# Exploring a nanobody interface with a Nif11 domain

The target is a Nif11 domain-containing protein from Nostocales.

Target sequence: MAASKFDDTLAAIELNAARKLNWDYKQFKECFSFTVNQEAIEIAPKKIQLQESELQTLKQALLDYGFQYKKTVNDFILVFEQDVELR

Starting nanobody, numbered sequentially like the target: QVQLVESGGGLVQAGGSLRLSCAVSGRTSDIVAVGWFRQAPGKEREFVATITWILGKTLYADSVKGRFTISRDTAKNMVFLQMNSLKIEDTALYYCAVIGPPARGRAYSPGAYDYWGQGTQVTVSS

All structures here are computed, so every effect on binding is a prediction rather than a measurement.

## CDR1 and CDR3 at the target's helices

The binder's Asp30, in CDR1, has no lasting contact with the target. Would Asp30→Gly leave it binding any differently from the starting design, our first incumbent?

Result: Yes, more strongly, by prediction, and this design becomes the incumbent. Gly30 only grazes the target, but the binder's Ser29 and Ile31 gain backbone hydrogen bonds to target Tyr65 and Thr9, and its Val32 reaches target Leu86. Glycine probably lets the loop settle closer.

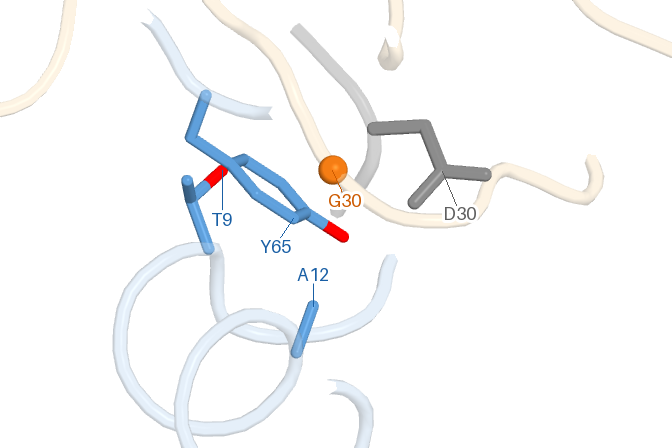
Asp30→Gly near target Thr9, Ala12 and Tyr65, with the old side chain gray, the new one orange and target residues blue. Throughout, dashed lines are the polar contacts of just the one model drawn; the text follows the consensus of the predictions, so the two can differ.

In CDR3, Pro101 rests against target Tyr65. Is the Pro101→Val design predicted to bind more weakly than the incumbent, or more strongly?

Result: Much more weakly, most likely. Valine touches target Asp64 and Tyr65, but the binder's Ile31 loses its bond to target Thr9. Proline's rigid ring may hold a useful loop shape.

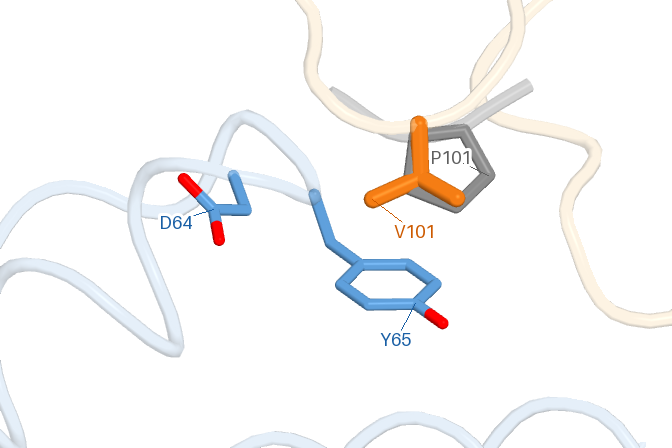
Pro101→Val beside target Asp64 and Tyr65.

CDR1's Ser29 and Ile31 make backbone hydrogen bonds to target Tyr65 and Thr9. Is a design with Ser29→Asn and Ile31→Thr predicted to be a stronger binder?

Result: Yes, it is predicted to be stronger, and both mutations carry forward. Those bonds persist, while CDR3's Arg106 meets target Arg87 and its Ala107 pairs backbones with target Glu85. The binder may sit better overall, though neither mutation can be credited alone.

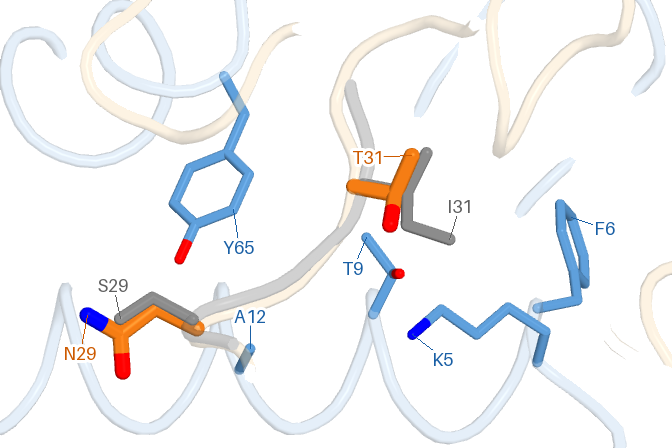
Ser29→Asn and Ile31→Thr near target Phe6, Thr9, Ala12 and Tyr65.

Between them, Gly30 brushes target Thr9, Ala12 and Tyr65. What would Gly30→Tyr do to target engagement?

Result: Probably weaken it greatly, so glycine stays. Tyrosine only skims target Tyr65, and both flanking backbone bonds disappear. Since aspartate also fares worse than glycine, this spot seems to need smallness or flexibility.

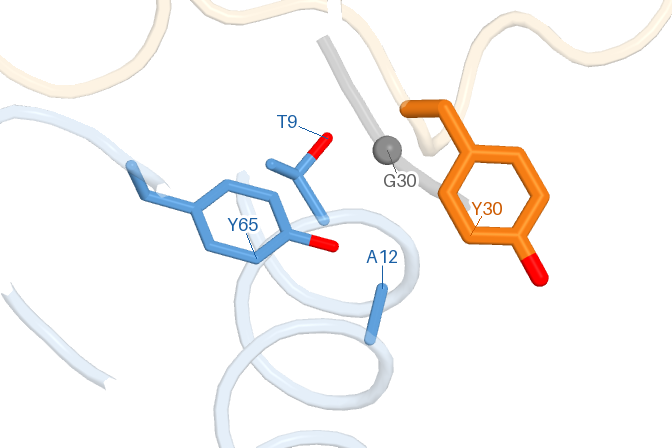
Gly30→Tyr facing target Thr9, Ala12 and Tyr65.

## Contacts along the target's C-terminal loop

CDR2's Leu59 lies against target Val84 and Glu85. Does binding drop with Leu59→Ile?

Result: Yes, predicted binding drops, and the incumbent stands. Isoleucine loses hold of the target, while the binder's Thr52 leaves target Val84 and its Arg106 leaves target Arg87. Branching nearer the backbone probably costs the reach that leucine provides.

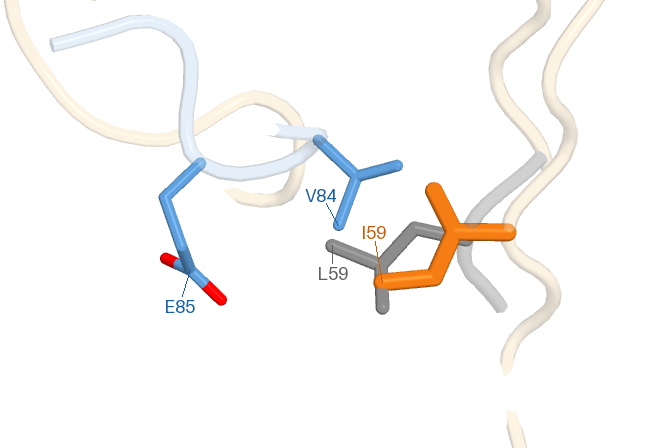
Leu59→Ile beside target Val84 and Glu85.

CDR2's Thr52 hydrogen-bonds to target Gln82 and touches Val84, while CDR3's Ala103 pairs backbones with target Asp64. Would Thr52→Asn with Ala103→Asn disrupt binding?

Result: Yes, severely in the prediction, and neither is kept. Asn103 retains its backbone bond and adds target Leu86, but Asn52 loses the hydrogen bond and Val84. The binder's Lys57 also lets go of target Gln82 and Val84. CDR2 may be loosened, though the blame cannot be divided.

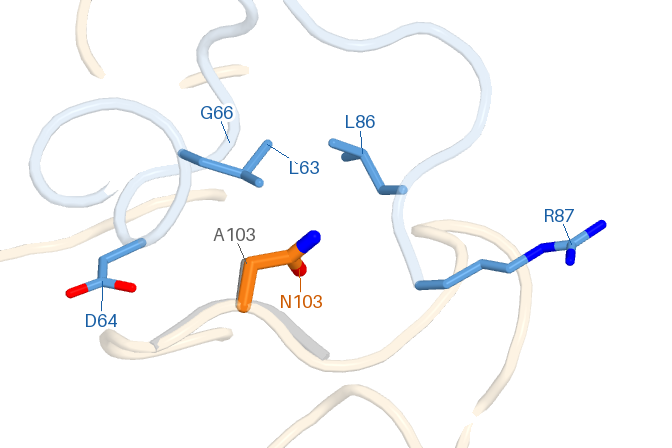
Ala103→Asn near target Asp64, Leu86 and Arg87.

CDR3's Ala107 pairs backbones with target Glu85 and nestles against Glu85 and Leu86. Would Ala107→Ser make binding any different from the incumbent's?

Result: Yes, it is expected to be stronger, and this design takes over. Serine keeps those contacts and adds a hydrogen bond to the backbone of target Val84. Its small hydroxyl probably satisfies an available polar group without crowding.

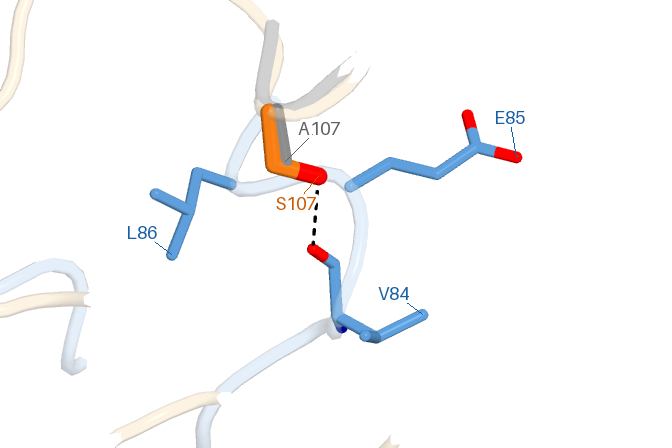
Ala107→Ser alongside target Val84, Glu85 and Leu86.

CDR1's Ala33 makes only glancing contact with target Leu86. Is the Ala33→Ser design expected to bind more weakly or more strongly?

Result: Far more weakly, most likely, so alanine stays. Serine finds no stable contact, and the binder shifts on the target. A hydroxyl may be unwelcome beside leucine, but so faint a contact hardly explains the size of the loss.

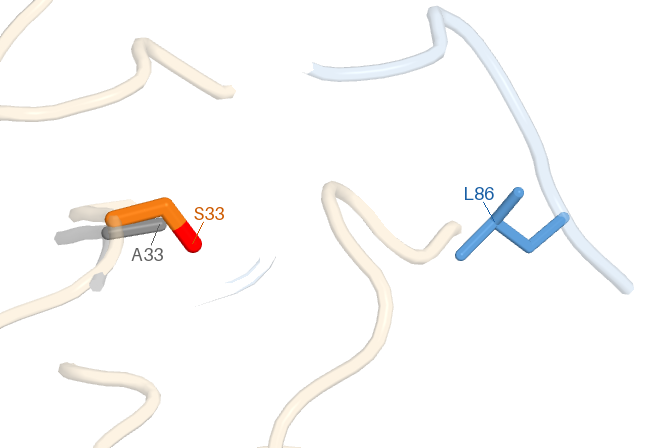
Ala33→Ser near target Leu86.

## The target's Phe67 patch and the far end of CDR3

CDR2's Leu55 sits against target Glu39, Ala40 and Phe67. Is the Leu55→Val design expected to be a stronger binder?

Result: No, it is predicted to be much weaker and is set aside. Valine keeps target Glu39 and Phe67 but trades Ala40 for Gln82. Despite some new CDR3 contacts, the shorter side chain probably fills this patch less well.

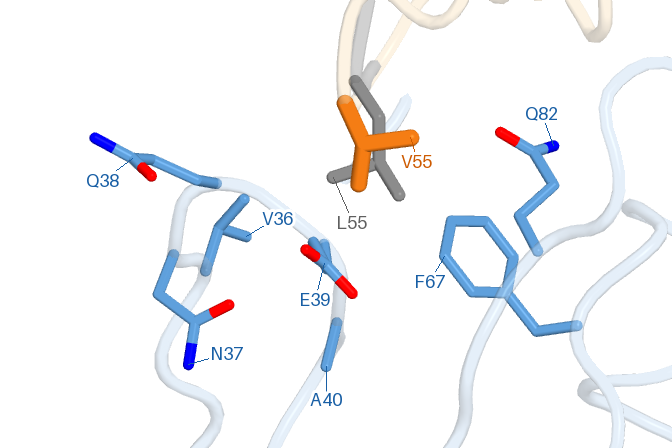
Leu55→Val among target Glu39, Ala40, Phe67 and Gln82.

Late in CDR3, Pro110 has no consistent target contact. What would Pro110→Ala mean for engagement?

Result: Probably no real change, and the incumbent remains. Alanine also stays clear of the target, and the loop apparently manages without this proline.

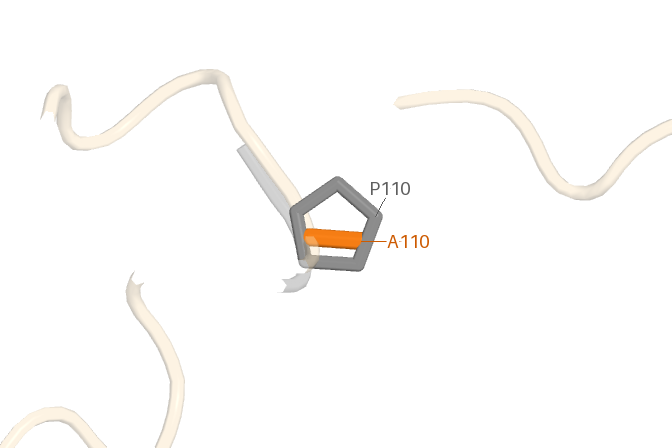
Pro110→Ala, with no target residue close enough to draw.

CDR1's Thr31 makes a backbone bond to target Thr9, and CDR2's Leu55 covers target Glu39, Ala40 and Phe67. Does binding drop with Thr31→Val and Leu55→Arg?

Result: Yes, sharply by prediction, and both are discarded. The complex has no reliable modeled arrangement, so new contacts cannot be read. A long, charged arginine may suit a leucine's site poorly, but valine could also contribute.

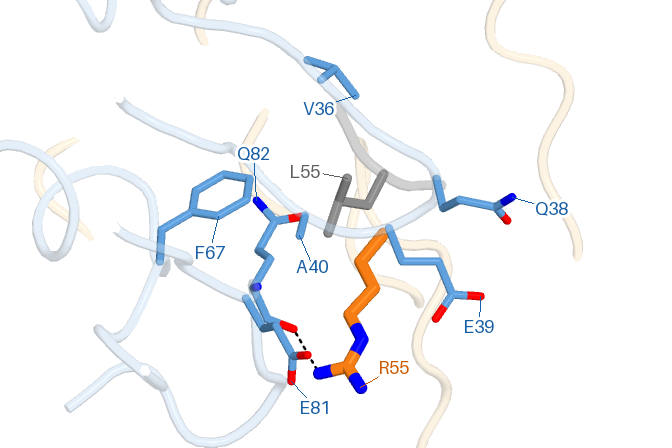
Leu55→Arg near target Glu39, Ala40 and Phe67.

CDR3's Ser109 makes no sustained contact with the target. Would Ser109→Thr disrupt binding?

Result: No, predicted binding looks undisturbed, and the incumbent keeps its place. Threonine also stays off the target, so its extra methyl presumably has little to affect.

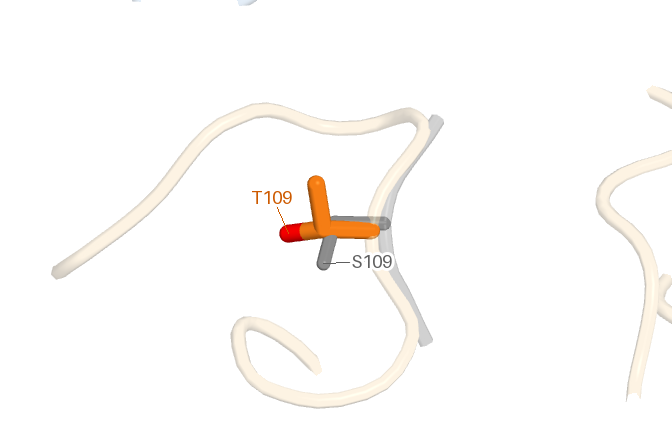
Ser109→Thr, with no target residue within drawing range.

CDR2's Ile54 fits against target Thr9, Val36 and Phe67, and CDR3's Pro102 touches target Asp64. Would Ile54→Phe with Pro102→Asn change binding?

Result: Yes, it is computed to be far weaker, and neither is retained. Phenylalanine additionally reaches target Phe6 and Ile41, but Asn102 scarcely meets Asp64, and CDR1 loses its backbone bonds to target Tyr65 and Thr9. The ring may push the binder outward, or CDR3 may slacken without proline.

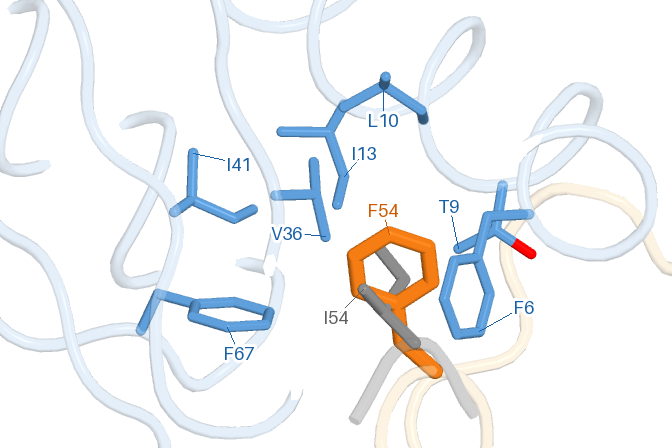
Ile54→Phe among target Phe6, Thr9, Val36, Ile41 and Phe67.

## Around the target's Val84 and Leu86

CDR1's Val32 contacts target Tyr65 and Leu86, while CDR3's Gly105 brushes target Glu85 and Leu86. Is a design with Val32→Met and Gly105→Phe predicted to bind more weakly or more strongly?

Result: Much more weakly, most likely, leaving the incumbent in place. Methionine keeps the same partners, phenylalanine only grazes the target, and the binder's Pro101 loses target Asp64. Added bulk at either site may distort the fit.

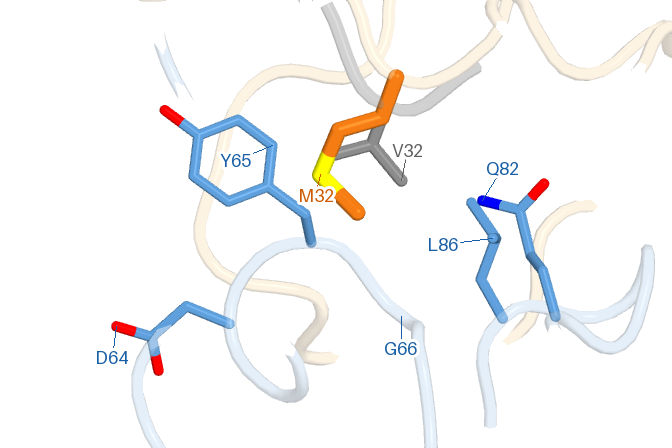
Val32→Met near target Tyr65 and Leu86.

CDR2's Thr58 skims target Val84. CDR3's Ser107 hydrogen-bonds to the backbones of target Val84 and Glu85 and leans on Glu85 and Leu86. Are Thr58→Ile and Ser107→Arg expected to make a stronger binder?

Result: No, a weaker one is predicted, and both are dropped. Arginine keeps the hydrogen bonds but no longer lies snugly against target Glu85, and isoleucine makes no lasting contact. The binder's Thr52 and Lys57 lose target Val84, suggesting that one or both mutations unsettle CDR2.

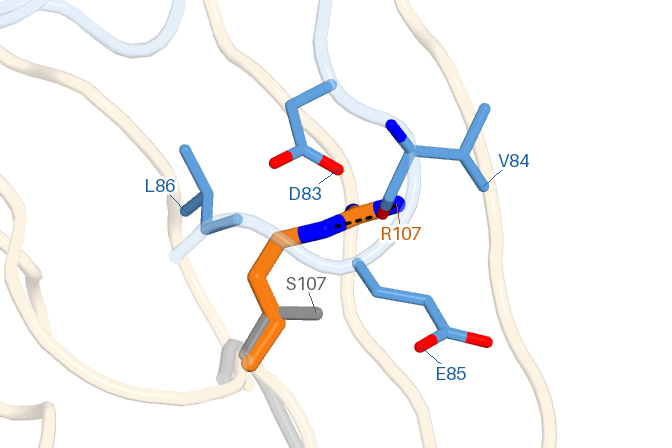
Ser107→Arg alongside target Val84, Glu85 and Leu86.

## CDR2 from Trp53 to Lys57

The binder's Trp53 lies against Thr9 on a target helix. What would Trp53→Tyr do to engagement?

Result: Probably weaken it drastically, so tryptophan stays. The modeled placement becomes uncertain. Tryptophan's broader ring may cover the helix or support CDR2 in a way tyrosine cannot.

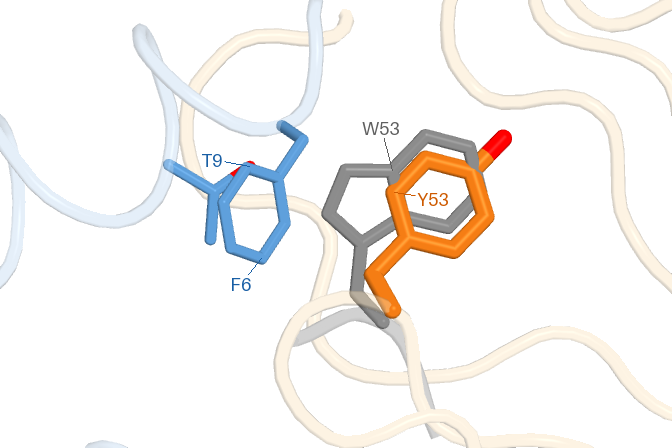
Trp53→Tyr near target Phe6 and Thr9.

The binder's Leu55 still rests on target Glu39, Ala40 and Phe67. Does binding drop with Leu55→His?

Result: Yes, predicted binding falls steeply, and leucine is kept. No trustworthy binding arrangement emerges. Together with valine and arginine, histidine suggests that this site wants both leucine's shape and its nonpolar character.

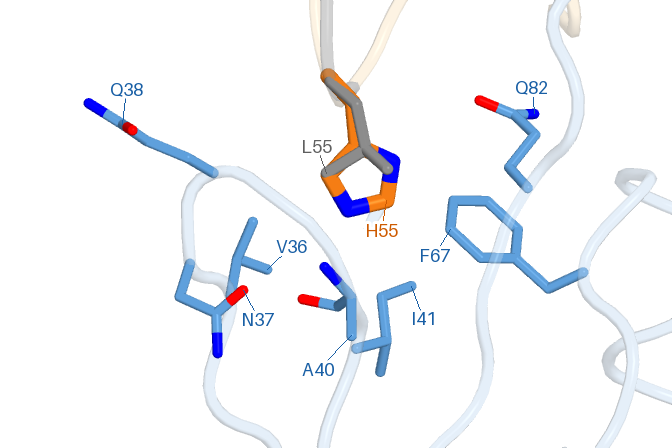
Leu55→His, overlaid on the earlier design's pose, near target Val36, Ala40 and Phe67.

The binder's Lys57 forms a salt bridge with target Glu39, hydrogen-bonds to the backbone of Gln82 and touches Val84. Would Lys57→Leu disrupt binding?

Result: Yes, heavily in the prediction, and lysine stays. The binder cannot be placed with confidence. Leucine offers neither charge nor a side-chain hydrogen-bond donor, which probably removes an anchor.

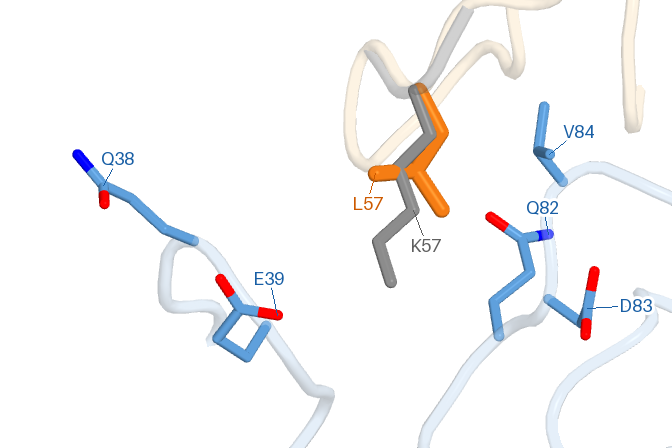
Lys57→Leu, overlaid on the earlier design's pose, near target Glu39, Gln82 and Val84.

## What this target wants

The best design carries Ser29→Asn, Asp30→Gly, Ile31→Thr and Ala107→Ser. It is predicted to bind far better than the start, with a confidently modeled interface.

Final sequence: QVQLVESGGGLVQAGGSLRLSCAVSGRTNGTVAVGWFRQAPGKEREFVATITWILGKTLYADSVKGRFTISRDTAKNMVFLQMNSLKIEDTALYYCAVIGPPARGRSYSPGAYDYWGQGTQVTVSS

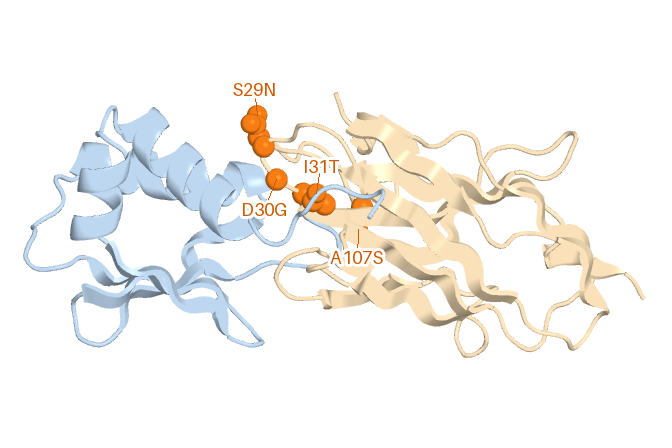
The final complex, with the target pale blue, the binder pale orange and the side chains that differ from the start as orange spheres.

In CDR1, the predictions favor glycine at 30, flanked by Asn29 and Thr31 making backbone bonds to target Tyr65 and Thr9, followed by small, nonpolar Val32 and Ala33.

In CDR2, they favor well-fitted hydrophobic side chains: Trp53 at target Thr9, Ile54 and Leu55 at target Phe67, and Leu59 at target Val84. Polar anchoring comes from Thr52 at target Gln82 and positively charged Lys57 at target Glu39.

In CDR3, they favor rigid Pro101 near target Asp64 and Tyr65, and small, polar Ser107 bonding to the target backbone at Val84 and Glu85. The binder's Ala103 pairs backbones with target Asp64 and its Arg106 forms a salt bridge with target Glu85, though neither is tested alone. Positions 109 and 110 tolerate the modest changes tried.

The predictions argue against bulk at binder position 30, a hydroxyl at 33, losing the charge at 57, and even similar-looking swaps at 53, 55 and 59. Extra contacts deserve caution whenever they come at the cost of CDR1's backbone bonds or CDR2's hold on the target.